The target is a polymerase beta nucleotidyltransferase domain-containing protein from Burkholderiales, and the sequence used here may be just one domain of it. The binder was a nanobody.

Target sequence: MRKTSGVADVLTTALTPLEKQIAVAFIFGSVAQGRESATSDIDVMLIGSLGFDDAVRHLWPLQPSLSREINPQVFSCEQFAARVDEPFFRDVLGKPKLFLIGGNDELAELVGGEP

Starting nanobody: QVQLVESGGGLVQPGGSLRLSCAASGFEFEGLDPYLMGWFRQAPGQGLEAVAAIFVESGSAYYADSVKGRFTISRDNSKNTLYLQMNSLRAEDTAVYYCAARARYRDSPGRFSTYWGQGTLVTVSS

Computed backbone of the complex, before any changes:
């Protein structure tokens, strides 16, 4: 239920061609925590059947207009679920996220959560 | 240290052609695996625009709509050199062209760096 930022809108639009291949996508790190500087990288989690090269292809052209580097982290649903207990993944899961595709319910399903 | 050095810019008439080159070095010393190389351009008073990129492993290329059919990106792996063949040049193509490479750290998956060249000026004018 986070308010969508201008960066989030730009990224969501750029990911539209991959939408059917993405189960969950969100910004994390300093941008999502509201602690970004003007030069902060944009860290993006992309979970689904998409390929890393396709993610890069759609996000790479945005970097000049955003004046920032975009760091995509791409995992299949199975890869993500298997790694959720690793320190990096626990840290990401425990901190604020700006969802681009899907939301907390979809993320919880991936990690064996609620319903 | 990573270096990207562009060359091949200059003055050309509309409808003419130029070939840009970008010589890349130093990735192996830094423990980096480049996976994408490309060209950006910046016209006077404008922001950077992505022009074309090529994936190092697959050789797949991507182009901005404004240059499709006119520009061709290619890479010579044996010389670690990136090229941009620019045909049917227009006044709108006048810009400083920058070579860029995106690399991932070999021992730190998910960590990336982007490296930039110094730029080469292309002027398309009568």
């Amino acid at each position: 239920m986070r308010k969508t930022s201008g960066v989030a809108d730009v990224l969501t639009t750029a990911l539209t061609p991959l939408e059917k291949q993405i189960a969950v996508a969100f910004i994390f790190g300093s941008v999502a925590q509201g602690r970004e500087s003007a030069t902060s990288d944009i860290d993006v989690m992309l979970i689904g059947s998409l390929g890393f090269d396709d993610a890069v292809r759609h996000l790479w052209p945005l970097q000049p207009s955003l004046s920032r580097e975009i760091n995509p982290q791409v995992f299949s649903c199975e890869q993500f679920a298997a790694r959720v207990d690793e320190p990096f993944f626990r840290d990401v899961l425990g901190k604020p996220k700006l969802f681009l595709i899907g939301g907390n319910d979809e993320l919880a399903e991936l990690v064996g959560g609620e319903p | 240290q990573v270096q990207l050095v562009e060359s091949g810019g200059g003055l050309v008439q509309p409808g003419g052609s130029l070939r840009l080159s970008c010589a890349a070095s130093g990735f192996e010393f830094e423990g980096l695996d480049p996976y994408l190389m490309g060209w950006f351009r910046q016209a006077p008073g404008q922001g950077l625009e992505a022009v074309a990129a090529i994936f190092v492993e697959s050789g797949s290329a991507y182009y901005a709509d404004s240059v499709k059919g006119r520009f061709t990106i290619s890479r010579d792996n044996s010389k670690n050199t990136l090229y941009l063949q620019m045909n049917s040049l227009r006044a709108e193509d006048t810009a400083v062209y920058y070579c860029a490479a995106r690399a991932r750290y070999r021992d730190s998956p998910g960590r990336f760096s982007t490296y930039w060249g110094q730029g080469t000026l292309v002027t398309v004018s009568s």

Numbering runs sequentially along each chain, not by an antibody scheme. The site on the target comprised a helical stretch from F52 to P64, a strand from I70 to F75, and a further helical patch bearing R83, F88 and F89, with the acidic D41, E69 and E86 in loops. All the structures and binding outcomes here came from computational prediction, not from measurement.

Each round edited the parent, meaning the best design so far. The first parent was the starting nanobody, which could not be placed on the target with any confidence.

Introduced into the parent, R102Q+T114D produced a loss in predicted binding. These CDR3 edits removed a positive charge and added a negative one. Neither design had a reliable pose, so the loss could not be traced to any contact.

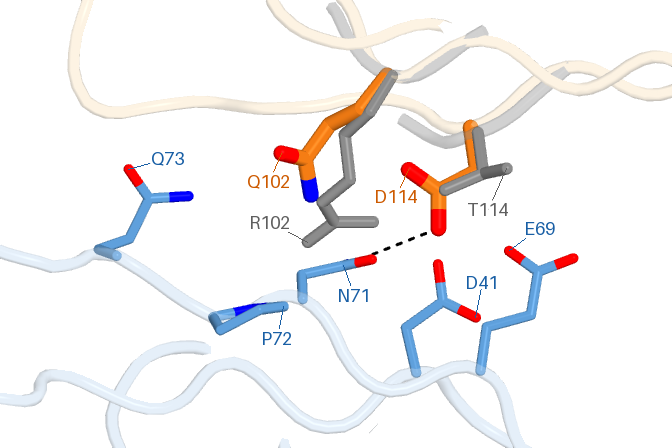
R102Q+T114D near target D41, E69, N71, P72 and Q73, with the old binder laid onto the new pose, old side chains in gray, new ones in orange and target residues in blue. The close-ups each come from a single predicted structure, whose polar contacts are dashed; the text follows the consensus of the predictions, so the two can differ.

What F55K+A61Q did, basically, was reduce predicted binding. In CDR2, an aromatic ring gave way to a flexible cation and a methyl group to a longer amide. The placement stayed uncertain, leaving no interface to interpret.

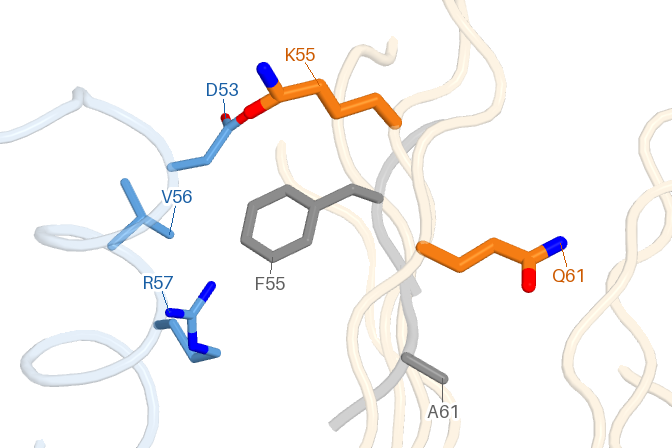
F55K+A61Q with target D53, V56 and R57.

The next round, Y35W in CDR1, was a predicted regression from the parent. Enlarging the phenol to an indole did not settle the nanobody on the target, and again no structural reason could be given.

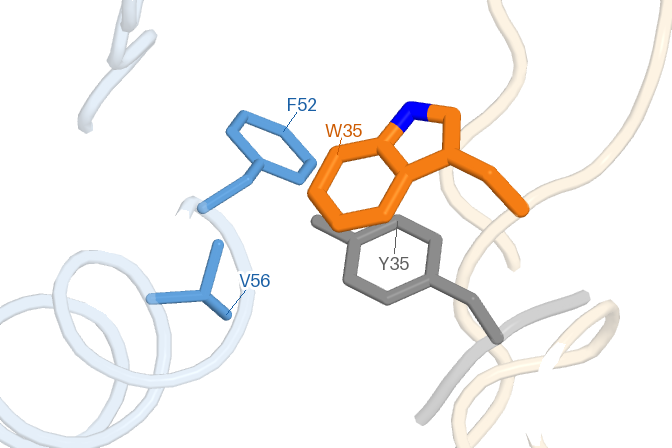
Y35W beside target F52 and V56.

Y35H+F55L was a loss for modelled binding. It put a smaller, polar ring in CDR1 and an aliphatic side chain in CDR2, still without a trustworthy pose. The starting sequence remained the parent.

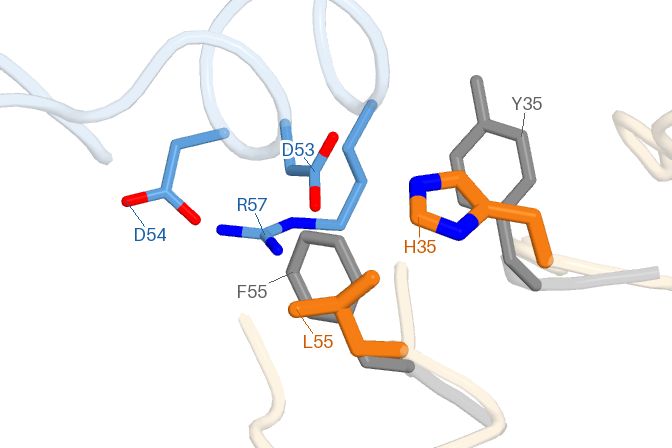
Y35H+F55L near target D53, D54 and R57, with the old binder superposed on the new pose.

Introduced into CDR3, S108Y+G110Y produced a large gain in predicted binding and became the new parent. There was now a defined interface. Binder Y110 lay against target Q73, F75, F88 and F89, hydrogen-bonded to R83 and E86, and made a backbone hydrogen bond to Q73. Tyrosine suits such a patch, offering a ring to the phenylalanines and a hydroxyl to the charged residues beside them. Binder Y108 only grazed target F88. That pointed toward position 110, although this round alone could not separate the edits.

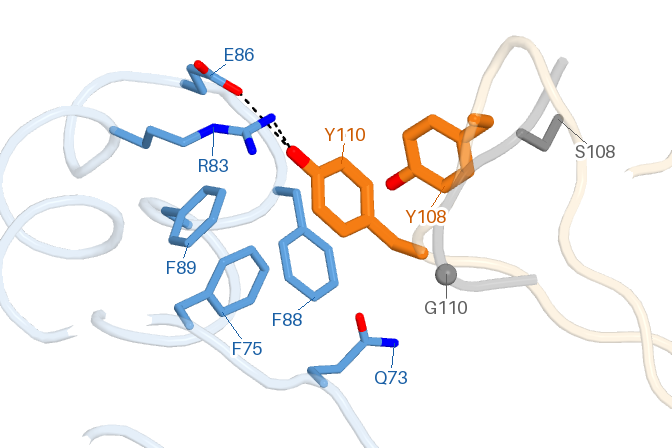
S108Y+G110Y with target Q73, F75, R83, E86, F88 and F89.

What Y110P did was reduce predicted binding. Proline kept the backbone hydrogen bond to target Q73 but gave up the tyrosine's packing and its bonds to R83 and E86. Binder R104 also came off target F52. The main-chain contact was apparently no substitute for a side chain that filled the patch.

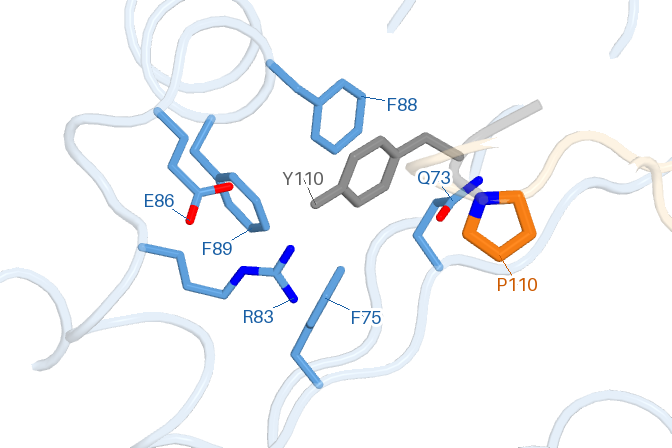
Y110P among target Q73, F75, R83, E86, F88 and F89.

F55R, in CDR2, was a large predicted regression from the parent. The phenylalanine had rested on target D53, V56 and R57; the arginine instead lay against F52 and D53 and formed a salt bridge with D53. Elsewhere, binder L36, A50 and T114 picked up packing, while binder Y35 left target V56 and binder F112 left target F52. An exposed salt bridge may have been poor payment for the lost hydrophobic cover, especially with the target's positive R57 nearby.

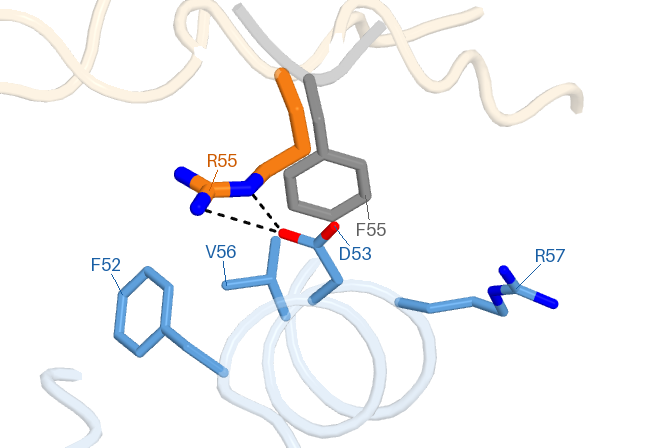
F55R with target F52, D53, V56 and R57.

Y110S was a large loss for modelled binding. Serine retained only the backbone hydrogen bond to target Q73, presumably being too short to cover the phenylalanines or carry its hydroxyl out to R83 and E86. The contacts did not explain why it cost more than proline.

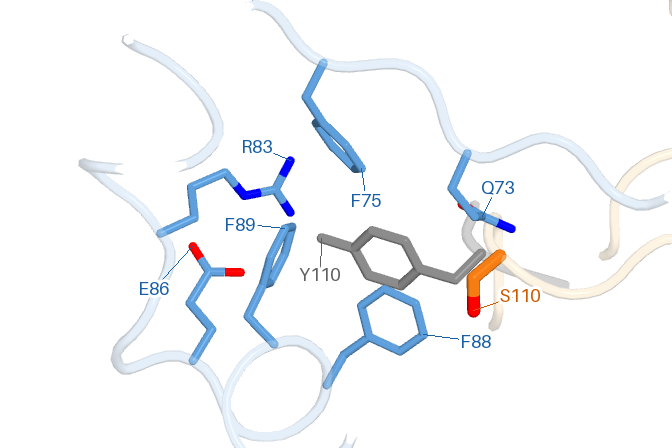
Y110S facing target Q73, F75, R83, E86, F88 and F89.

Introduced into the parent, L36F+R102V produced a large loss in predicted binding. In CDR1, F36 kept the leucine's contact with target W60 and added V56. In CDR3, R102 had leaned on target W60, formed a salt bridge with E69 and hydrogen-bonded to N71, whereas valine made no lasting contact. Binder Y35, R104 and F112 lost packing too. Shortening residue 102 was a plausible cause, but the bulkier F36 could also have disturbed the fit.

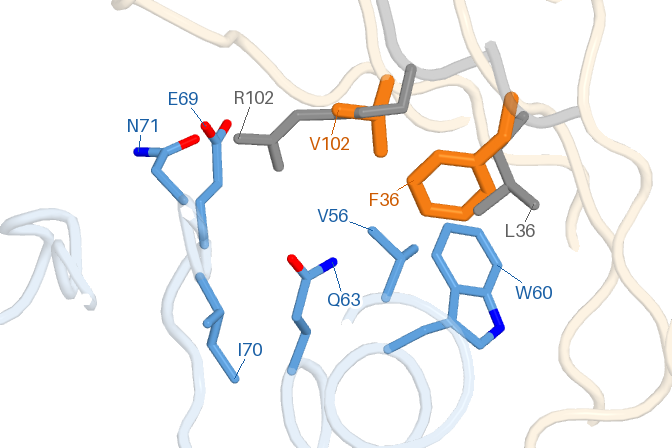
L36F+R102V with target V56, W60, Q63, E69, I70 and N71.

The effect of Y110H was to reduce predicted binding. Histidine preserved the backbone bond to target Q73, added a further hydrogen bond to that residue, and still lay against Q73, F88 and F89. It no longer reached F75, R83 or E86, which suggested that a smaller ring could do only part of the tyrosine's job.

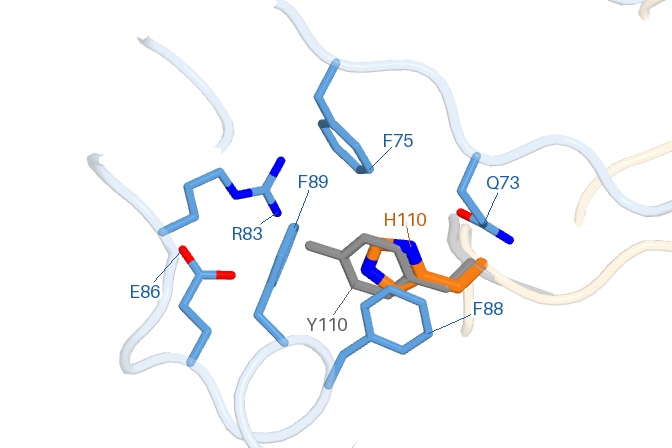
Y110H beside target Q73, F75, R83, E86, F88 and F89.

Y110D was a large computed regression from the parent. Aspartate merely brushed target Q73 and F88, losing even the backbone hydrogen bond, and binder F112 slipped off target P72. A short carboxylate was probably ill suited to an aromatic patch bordered by the target's acidic E86.

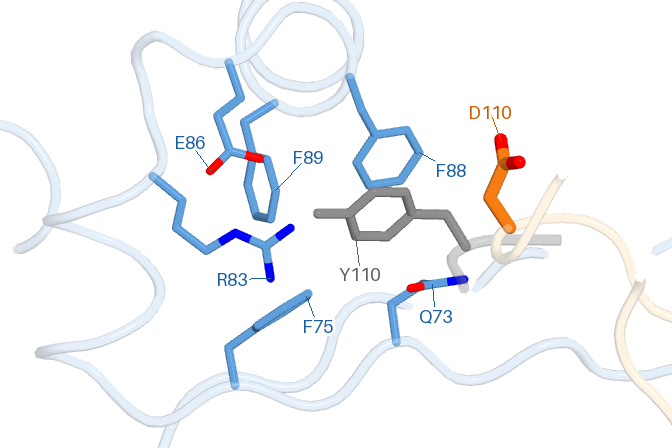
Y110D with target Q73, F75, R83, E86, F88 and F89.

R102Y+Y108S was a loss for predicted binding. Y102 covered target V56 and W60 and hydrogen-bonded to the backbone of I70, in place of the arginine's links to E69 and N71. Returning residue 108 to serine removed its glancing contact with target F88. Binder Y35 gained a hydrogen bond to target D53, but binder R104 lost its packing against target F52, as did binder F112 against N71 and P72. Either edit could have been responsible.

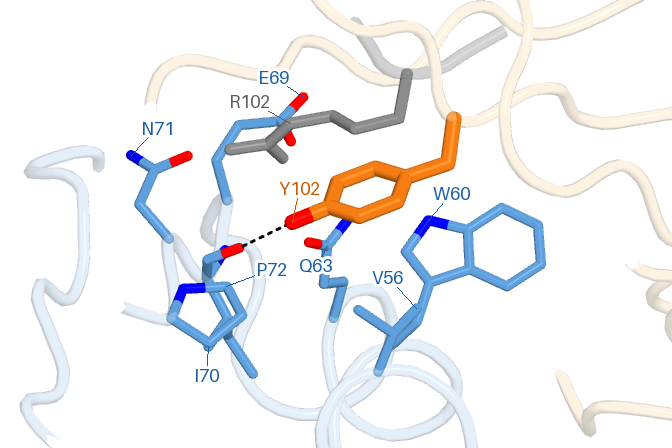
R102Y with target V56, W60, Q63, E69, I70, N71 and P72.

Introduced into the parent, R102F+D107S produced a gain in predicted binding, and both edits were carried forward. F102 gave up the arginine's polar bonds and sat against target V56, W60 and P72, a nonpolar surface well matched to a phenyl ring. Residue 107, also in CDR3, had no persistent contact before or after.

Around them, binder F40 met target P61, binder A100 met W60, and binder Y35 hydrogen-bonded to D53, while binder R104, Y110 and F112 shed their packing against F52, F75 and N71, respectively. The hydrophobic fit of F102 was an attractive explanation, but removing the charge at 107 may also have mattered.

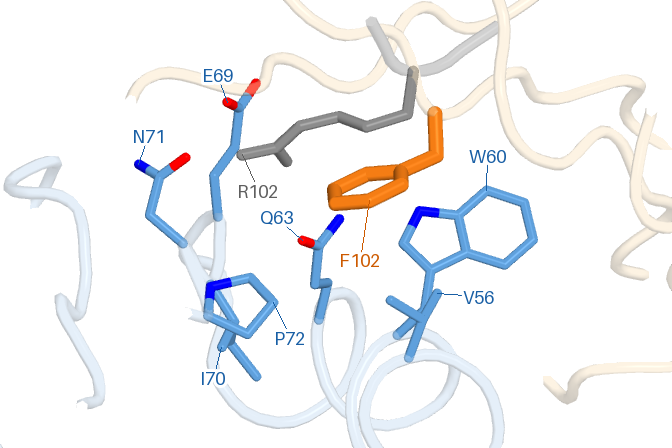
R102F against target V56, W60, Q63, E69, I70, N71 and P72.

What F55L+F112L did to this new parent was reduce its predicted binding. In CDR2, L55 held target D53 but lost V56. In CDR3, L112 lay against target N71 and P72, without the phenylalanine's contact with F52 or its backbone bond to N71. Binder L36, A50 and A53 gained packing on the target helix, while the contacts just acquired by binder Y35, F40 and A100 disappeared. Leucine seemed an inadequate replacement for at least one of the rings.

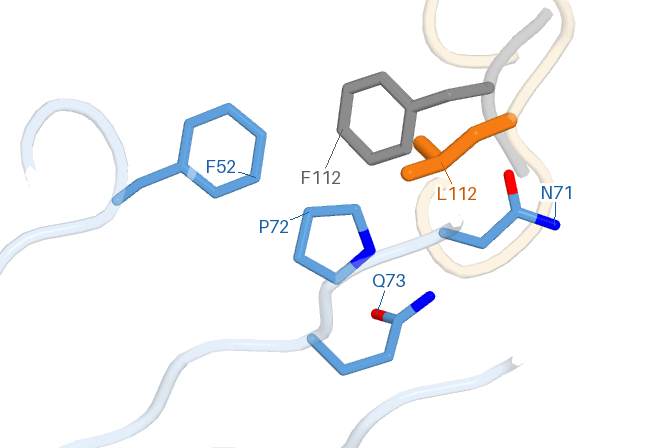
F112L with target F52, N71, P72 and Q73.

The round with Y35F+F55D was a large predicted regression, and the nanobody could no longer be placed reliably. In the parent, Y35 had touched target F52 and hydrogen-bonded to D53, while F55 covered target D53 and V56. Putting a carboxylate beside D53 was the likelier problem, though its effect was not separated from that of removing the tyrosine hydroxyl.

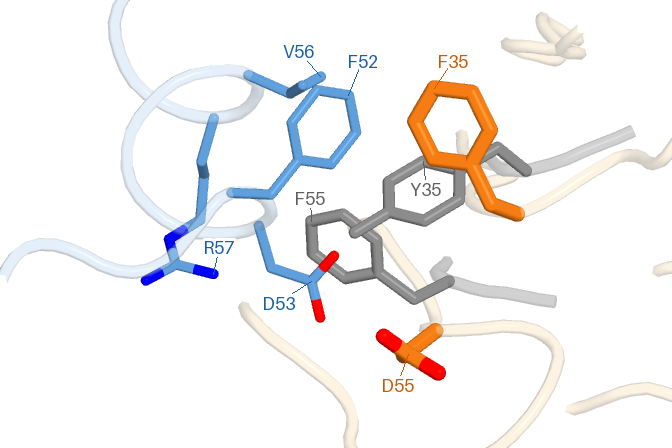
Y35F+F55D near target F52, D53, V56 and R57.

R104Y+S113N, in CDR3, was a loss for modelled binding. Residue 104 went from grazing target F52 to having no stable contact, and residue 113 stayed marginally in touch with target E69. Binder R111 gained a salt bridge to target D43 and packing against N71, and binder T114 gained a hydrogen bond to E69. However, binder F102 left target P72, and binder Y110 lost its packing against Q73 and its bond to R83. These peripheral edits may have unseated more valuable residues.

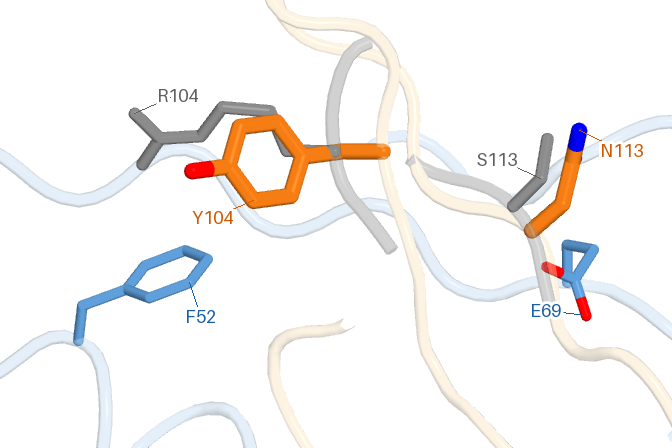
R104Y+S113N with target F52 and E69.

Introduced into the parent, Y35L produced a gain in predicted binding and was kept. Leucine maintained the CDR1 contact with target F52 without the hydrogen bond to D53, so that bond appeared dispensable. Binder F55 now reached target R57, and binder F112 settled against N71 and P72. The smaller side chain may have let the neighbouring loops sit closer.

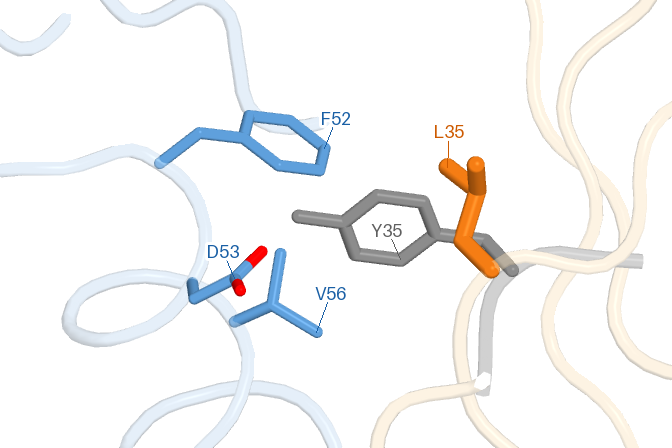
Y35L beside target F52, D53 and V56.

The best design overall was therefore Y35L+R102F+D107S+S108Y+G110Y. It had a confidently modelled interface and was predicted to bind far better than the starting nanobody.

Final nanobody: QVQLVESGGGLVQPGGSLRLSCAASGFEFEGLDPLLMGWFRQAPGQGLEAVAAIFVESGSAYYADSVKGRFTISRDNSKNTLYLQMNSLRAEDTAVYYCAAFARYRSYPYRFSTYWGQGTLVTVSS

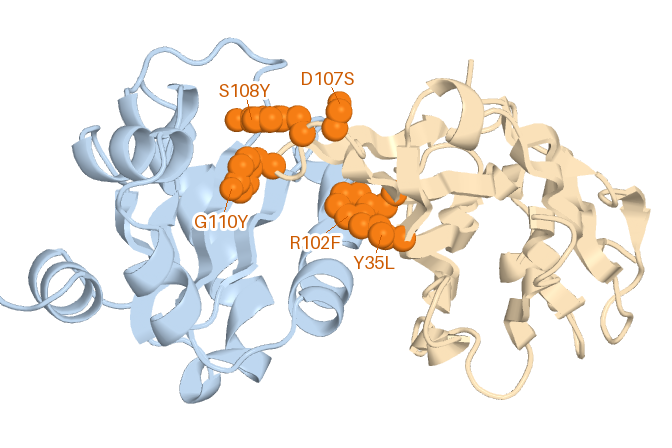
The whole final complex, with the target in pale blue, the binder in pale orange and the side chains that differ from the start as orange spheres.

What the predictions favored against this target was hydrophobic, largely aromatic cover, edged with hydrogen bonds. The clearest preference was for tyrosine at binder position 110, with its ring against target Q73, F88 and F89 and a hydrogen bond to R83; histidine, proline, serine and aspartate all fell short. Along the target's F52 to W60 face, the favored set was leucine at 35 and phenylalanine at 55, 102 and 112, although 102 and 112 were only ever changed alongside other residues.

Further support in the model came from binder L36, A100 and T114 around target W60, binder Y62 on R57, and framework F40, L48, A50 and W116 around target P61 and P64. Binder R111 formed a salt bridge with target D41, and binder F112 and T114 made backbone hydrogen bonds to N71 and E69. The predictions argued against shrinking residue 110 or putting a charge at 55, and, less certainly, against a short side chain at 102. They also disfavored designs that gained a salt bridge while loosening the packing of these aromatic residues.